Interviewer: The target is a DUF86 domain-containing protein from Exiguobacterium, and the binder is a 90-residue minibinder.

Target sequence: MNEILLQKQATIKRCIIRMNEVYNNDSKNLSDLTRQDSIILNLQRICQASIDMAMYVVSTRKLGLPKASQDGLKLLEKAHFINSSISTSLMNMMGFCTIAIHDYPSLDLNILQAILEKHIDDFLTFAQIVIQLED

Starting binder sequence: HKTLANLVLAFSFLADDGSFDKARRALQTIKDHIAEKQIKGIFASRVLKAIGQAKGLDPASIKALGKVLRNILLDYIERDKNGEKDNADN

A model of the two together, with the target as the first chain:
């Protein structure tokens, strides 16, 4: 049980390290399409791992029947397992991933920069909360 | 249009960050974009309705609106994805 969640947490940690390496604290790197693709792919992996962790808790604690992939986070917030700040941050980043997949040419690099510099570590906070819930 | 989706998402991030002056300008950009491009449809209608129902432009109201608009965006994206899958059934 904890091994599945620990594996998802490890994925999140590894992907954040890779994103930071590719970004290298230089916003000009976000204009490089190869670096941009690598960052977005790793963010996608983080988002999916977080969805998987949320759905695991929803299932084990019987919090409801989600209709969409991000509903797991809404159910966790409704049950008060995560606060509004974490839920908002993660759902905003998941929204960015979905837009990036469906409309790559109109990607907002200012949002991507904000994710990398201000929000990405919220996934680590989330993963730790879930692991502590299911220890 | 996807451009409106990006504007809504930018507002939601700015509101969450506490960048309230930038968030207010982004909100005006959303309204101007819908009017200038004459964007129609359920997404634009829900976005405008939510903006009109906001209690004000103080920090708490902007944060609350950010959550509402982001939820409208996520719901729109999910419906579009499901509709495309229904049409592409093999």
């Amino acid at each position: 049980m904890n091994e599945i969640l620990l594996q998802k947490q490890a994925t999140i940690k590894r992907c954040i390290i890779r994103m930071n390496e590719v970004y290298n604290n230089d916003s000009k790197n976000l204009s490089d399409l190869t670096r941009q693709d690598s960052i977005i792919l790793n963010l996608q992996r983080i988002c999916q791992a977080s969805i998987d962790m949320a759905m695991y808790v929803v299932s084990t604690r019987k919090l409801g029947l989600p209709k969409a992939s991000q509903d797991g986070l809404k159910l966790l917030e409704k049950a008060h397992f995560i606060n509004s700040s974490i839920s908002t941050s993660l759902m905003n980043m998941m929204g960015f991933c979905t837009i990036a997949i469906h409309d790559y040419p109109s990607l907002d690099l200012n949002i991507l920069q904000a994710i990398l510099e201000k929000h990405i570590d919220d996934f680590l906070t989330f993963a730790q909360i879930v692991i502590q819930l299911e220890d | 249009h996807k451009t409106l989706a990006n504007l809504v998402l930018a507002f939601s991030f700015l509101a969450d960050d506490g960048s309230f002056d930038k968030a207010r300008r982004a909100l005006q950009t959303i309204k101007d974009h819908i009017a200038e491009k004459q964007i129609k449809g359920i997404f634009a209608s829900r976005v405008l309705k939510a903006i009109g129902q906001a209690k004000g432009l103080d920090p708490a109201s902007i944060k609350a609106l950010g959550k509402v608009l982001r939820n409208i965006l996520l719901d729109y994206i999910e419906r579009d994805k499901n509709g495309e899958k229904d049409n592409a059934d093999n």

Where do they meet?

Designer: The site is mostly helical, running roughly from target A68 to H119 and including a loop around S106. The binder faces it with helices 1 and 4. All the structures and binding effects discussed here are computed, not measured. Each step tests one substitution against the working design, the best variant so far.

Interviewer: What does F13Y do in binder helix 1?

Designer: It is predicted to bind much more weakly. F13 nestles among target N92, M93, I111, I115 and H119. Tyrosine adds only a hydroxyl, which may be hard to fit or costly to bury in this largely hydrophobic pocket. That is an inference, since the variant cannot be placed reliably. F13 stays.

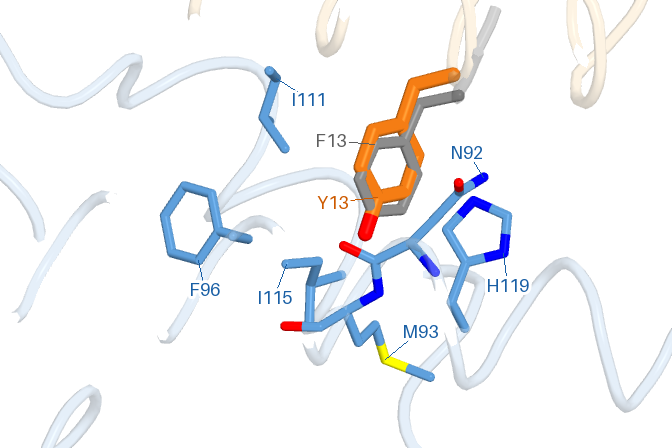
F13Y beside target N92, M93, F96, I111, I115 and H119, with the old side chain gray, the new one orange and target residues blue. Dashes in these pictures mark polar contacts in a single prediction; a bond that most other predictions lack is treated as absent in the text.

Interviewer: And R70H, in helix 4?

Designer: Much weaker binding is predicted, so R70 stays. The arginine hydrogen-bonds to target T88 and N92 and lies against M91. Histidine is probably too short to do the same, though there is no trustworthy model of its complex.

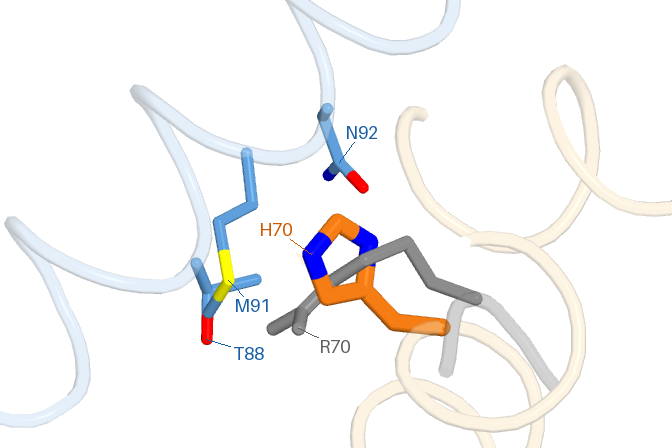
R70H with target T88, M91 and N92.

Interviewer: What about K2H, in the loop before helix 1?

Designer: Predicted binding is about the same. K2 rests against target D103, while histidine finds no lasting partner, and binder R70 stops packing against target N92. Those contacts appear to matter little. The working design keeps K2.

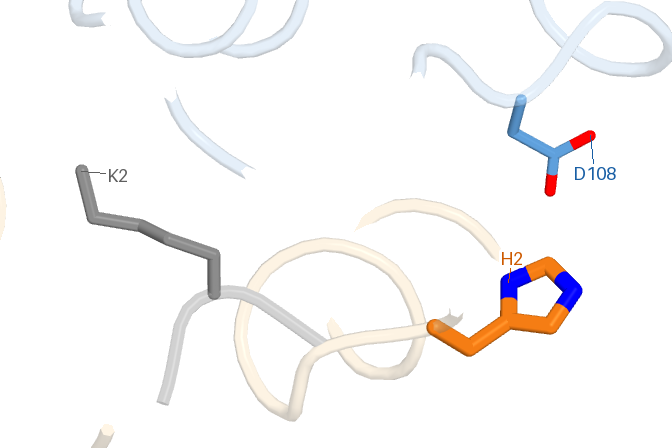
K2H near target D108, with the old binder laid onto the new pose.

Interviewer: How does D16H fare?

Designer: This variant is predicted to bind more tightly. On helix 1, D16 touches only target T88, whereas histidine spreads across S85, T88 and S89. Its ring plausibly covers these small polar side chains better than a short carboxylate does. H16 joins the working design.

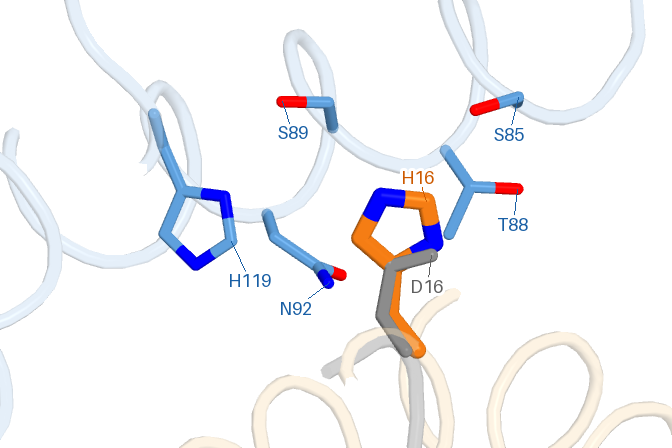
D16H with target S85, T88, S89, N92 and H119.

Interviewer: What happens when K81E reverses a charge on helix 4?

Designer: The prediction hardly moves. K81 leans on target H102, and glutamate only grazes T98 and H102. Tolerance of either charge suggests little electrostatic preference here. K81 remains.

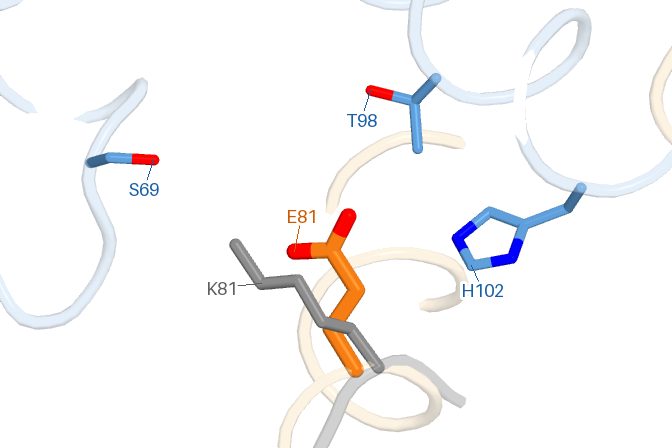
K81E beside target S69, T98 and H102.

Interviewer: And K2R?

Designer: It is predicted to bind about as tightly as the working design, where K2 just brushes target S106. Arginine lies against D103 and S106 and forms a salt bridge with D103. An ion pair from a flexible chain end may gain little over contact with water. The substitution is set aside.

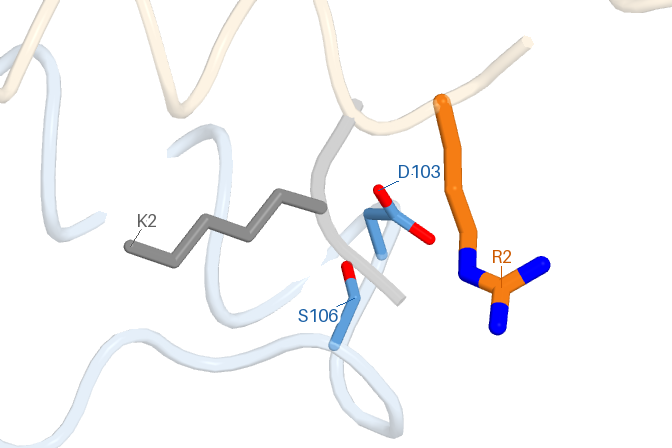
K2R with target D103 and S106, the old binder superimposed on the new pose.

Interviewer: What comes of L74S, on helix 4?

Designer: No real change in binding is predicted. Leucine's hydrophobic contact with target M91 gives way to a serine hydrogen bond with Q70. Binder R70 gains a salt bridge to target E77 and a hydrogen bond to S87, while binder K67 loses its bond to target S84. These changes may cancel, and L74 stays.

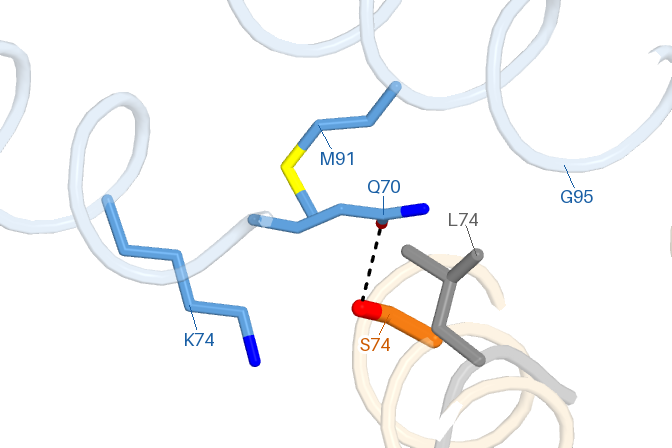
L74S among target Q70, K74, M91 and G95.

Interviewer: D17Q removes a charge from helix 1. What follows?

Designer: The variant is predicted to bind more weakly. D17 forms a salt bridge with target K118 and a hydrogen bond with H119. Glutamine keeps the hydrogen bond and packs against H119, but cannot pair charges with K118, the likely cost. A new contact between binder K2 and target Y104 does not make up for it. D17 is kept.

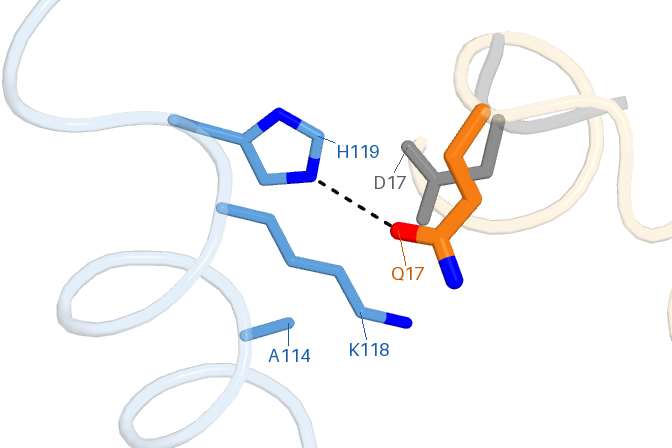
D17Q with target A114, K118 and H119.

Interviewer: How about K67Y, on helix 4?

Designer: Predicted binding weakens. K67 hydrogen-bonds to target S84, while tyrosine only skims E77 and T88. A flexible, positive side chain probably suits this polar patch better than a rigid ring. Binder S12 gains a hydrogen bond to target N92, but the working design retains K67.

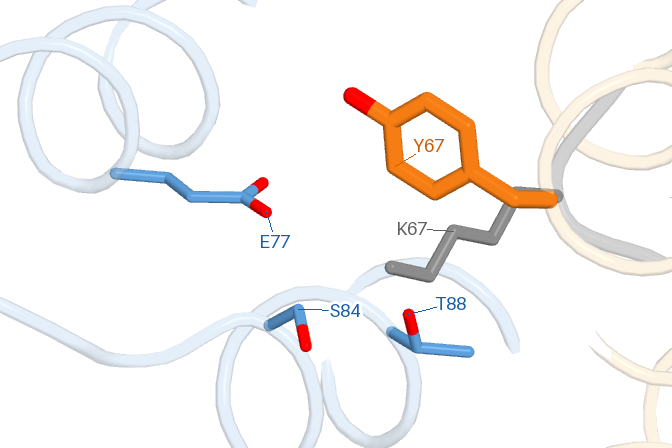
K67Y beside target E77, S84 and T88.

Interviewer: What does K81H do?

Designer: It leaves predicted binding essentially level. Lysine's contact with target H102 dwindles to a light touch with histidine. As with glutamate, loosening it seems to cost little, and K81 stays.

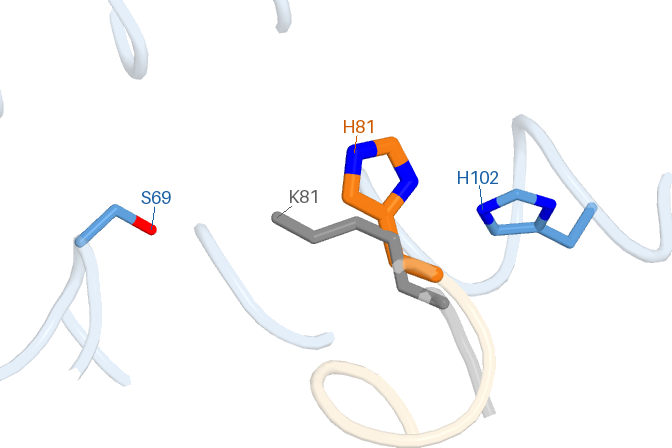
K81H near target S69 and H102.

Interviewer: And H16K?

Designer: With lysine, the design is predicted to bind more weakly. Like histidine, it lies along target S85, T88 and S89, and it adds a salt bridge to D122. Binder S12 and R70 also gain contacts with target N92 and T88, respectively. The contacts do not explain this result, though the ring may simply fit better. H16 remains.

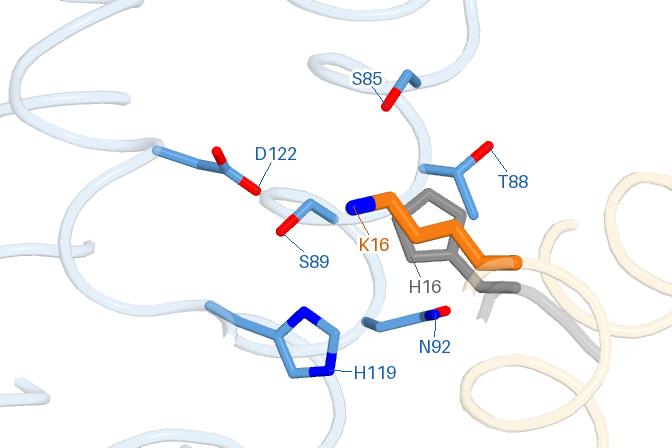
H16K with target S85, T88, S89 and D122.

Interviewer: What is the effect of N71Y, on helix 4?

Designer: Weaker binding is expected. N71 scarcely reaches target K74, whereas tyrosine rests against it. Binder A5 also meets target Y104, and binder S12 hydrogen-bonds to target N92. These added contacts leave the decline unexplained, and N71 is kept.

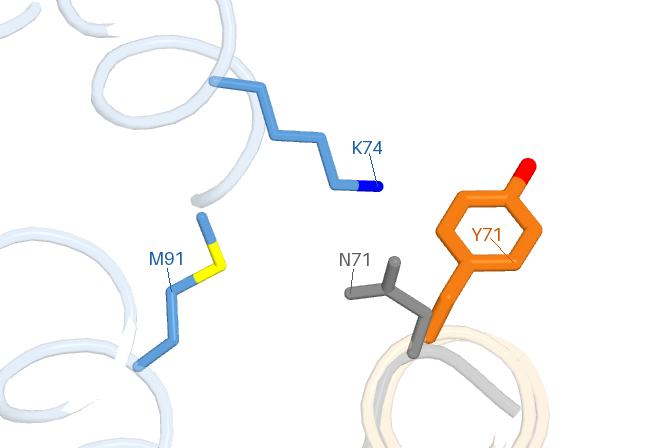
N71Y beside target K74 and M91.

Interviewer: What about S12L, in helix 1?

Designer: Modelled binding is much the same. S12 has a backbone hydrogen bond with target N92, while leucine makes only glancing contact there, and binder K67 loses its bond to target S84. The larger side chain apparently finds no pocket to fill. S12 stays.

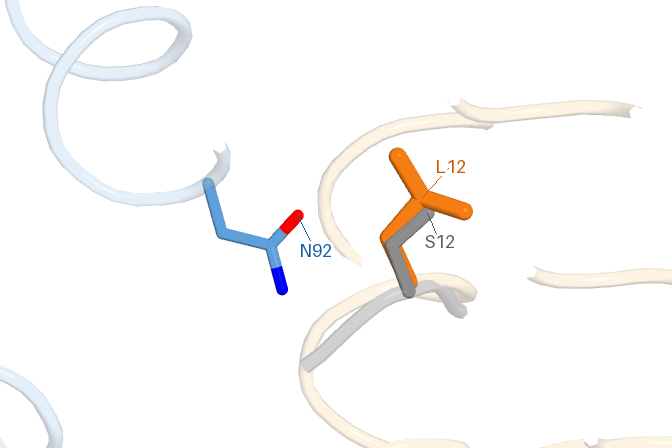
S12L with target N92.

Interviewer: And L74F?

Designer: It is predicted to bind about equally well. Leucine touches target M91, and phenylalanine extends over Q70, M91, M94 and G95. Since both a small polar residue and a large aromatic one come out level, this position looks permissive. The working design keeps L74.

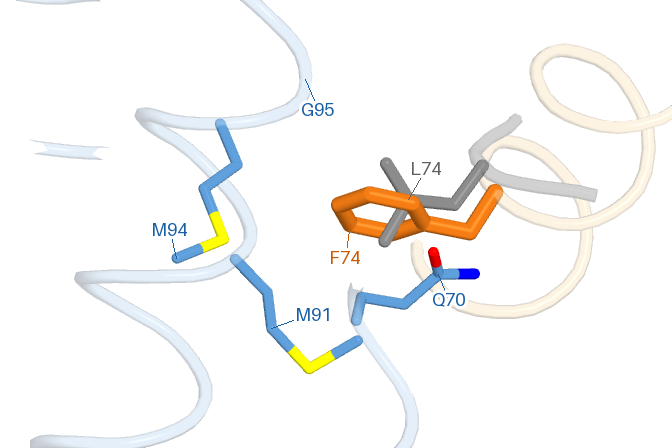
L74F among target Q70, M91, M94 and G95.

Interviewer: How does L9A turn out?

Designer: The design is predicted to bind far more weakly. From helix 1, L9 fits against target N92, F96, I99 and I111. Alanine would presumably leave a gap over that mostly hydrophobic surface, although the variant yields no dependable structure to inspect. L9 is retained.

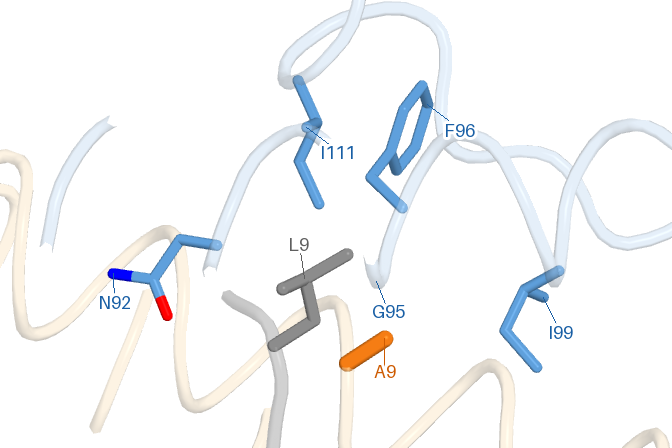
L9A with target N92, G95, F96, I99 and I111.

Interviewer: What does G56S do in a binder loop?

Designer: It makes no appreciable difference to predicted binding. Neither glycine nor serine holds a contact with the target, which fits a position away from the interface. G56 stays.

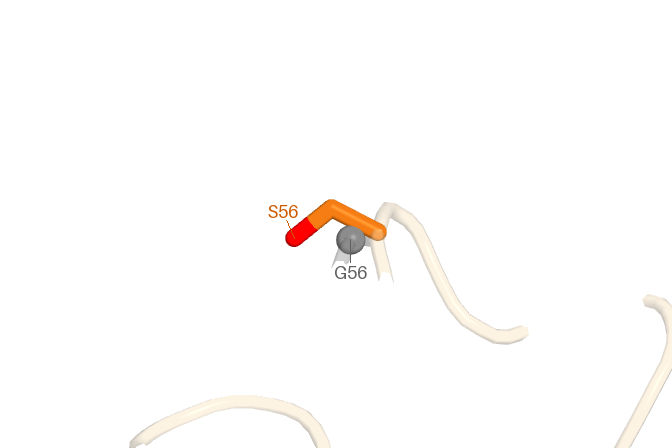
G56S, with no target residue close enough to be drawn.

Interviewer: And N6Q, in helix 1?

Designer: Tighter binding is predicted. N6 hydrogen-bonds to the backbone of target S106. Glutamine preserves that bond and also settles against I99. Its extra methylene seems to supply hydrophobic contact while the amide still reaches the loop. Q6 enters the working design alongside H16.

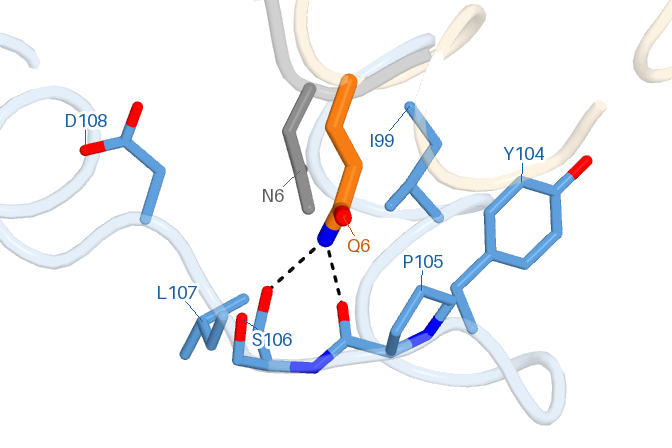
N6Q with target I99 and residues Y104 through D108.

Interviewer: What happens with K2I?

Designer: This variant is predicted to bind more weakly. K2 only brushes target D103, and isoleucine has no consistent contact. Histidine also lacks one yet is tolerated, so contacts alone do not explain this. Perhaps a greasy, branched side chain is ill suited to an exposed spot near acidic residues. K2 stays.

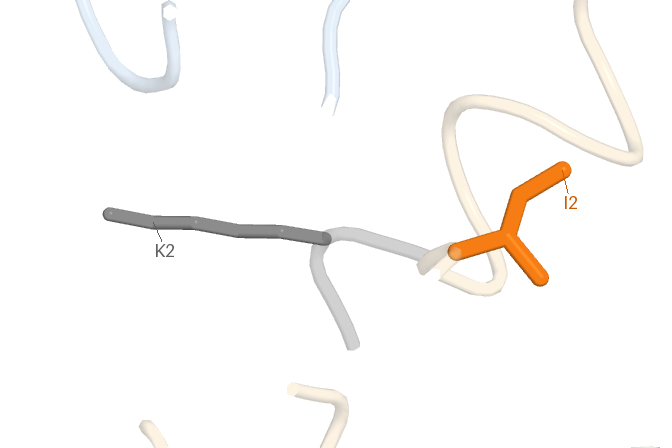
K2I, with the old binder overlaid on the new pose and no target residue near enough to be drawn.

Interviewer: How does I77L fare, on helix 4?

Designer: It is predicted to bind more tightly. Both side chains sit against target G95, T98 and I99, so the partners offer no explanation. Leucine branches farther from the backbone and generally favors helices more than isoleucine, which could improve the fit or steady helix 4. L77 is carried forward.

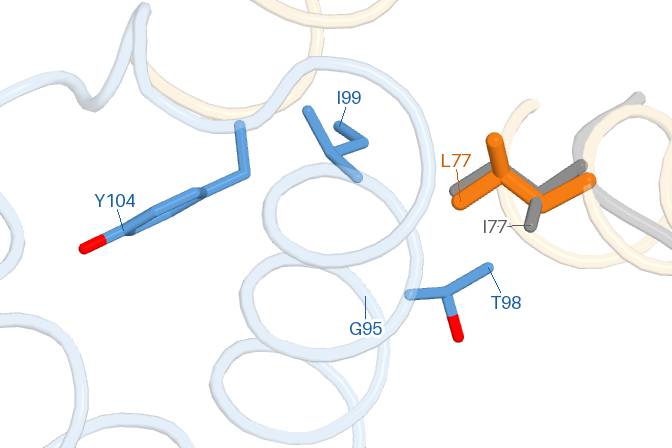
I77L with target G95, T98, I99 and Y104.

Interviewer: Which design ranks highest overall?

Designer: The one combining N6Q, D16H and I77L. It is predicted to bind much more tightly than the starting design, and its interface is modelled with confidence.

Final binder sequence: HKTLAQLVLAFSFLAHDGSFDKARRALQTIKDHIAEKQIKGIFASRVLKAIGQAKGLDPASIKALGKVLRNILLDYLERDKNGEKDNADN

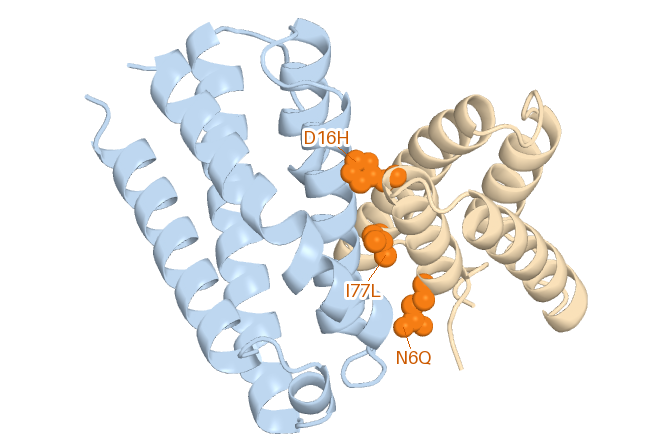
The whole final complex, with the target pale blue, the binder pale orange and the side chains that differ from the start as orange spheres.

Interviewer: So what does this target want from a binder?

Designer: The predictions favor a hydrophobic center on helix 1, with L9 and F13 covering target M93, F96, I99, I111 and I115. Avoid shrinking the leucine to alanine or adding a hydroxyl to the phenylalanine. On helix 4, they favor the long arginine at 70, reaching target T88 and M91, and leucine at 77, against target G95, T98 and I99.

Around that center, they prefer particular polar side chains: glutamine at 6 for target I99 and the S106 backbone, histidine at 16 over target S85, T88 and S89, aspartate at 17 near target K118 and H119, and lysine at 67 by target E77 and S84.

Binder positions 12, 56, 74 and 81 tolerate the substitutions tried, while position 2 is best left polar and tyrosine is disfavored at 71. An extra contact or salt bridge does not by itself bring tighter predicted binding. The favored substitutions keep their existing partners and appear to fit the surface better.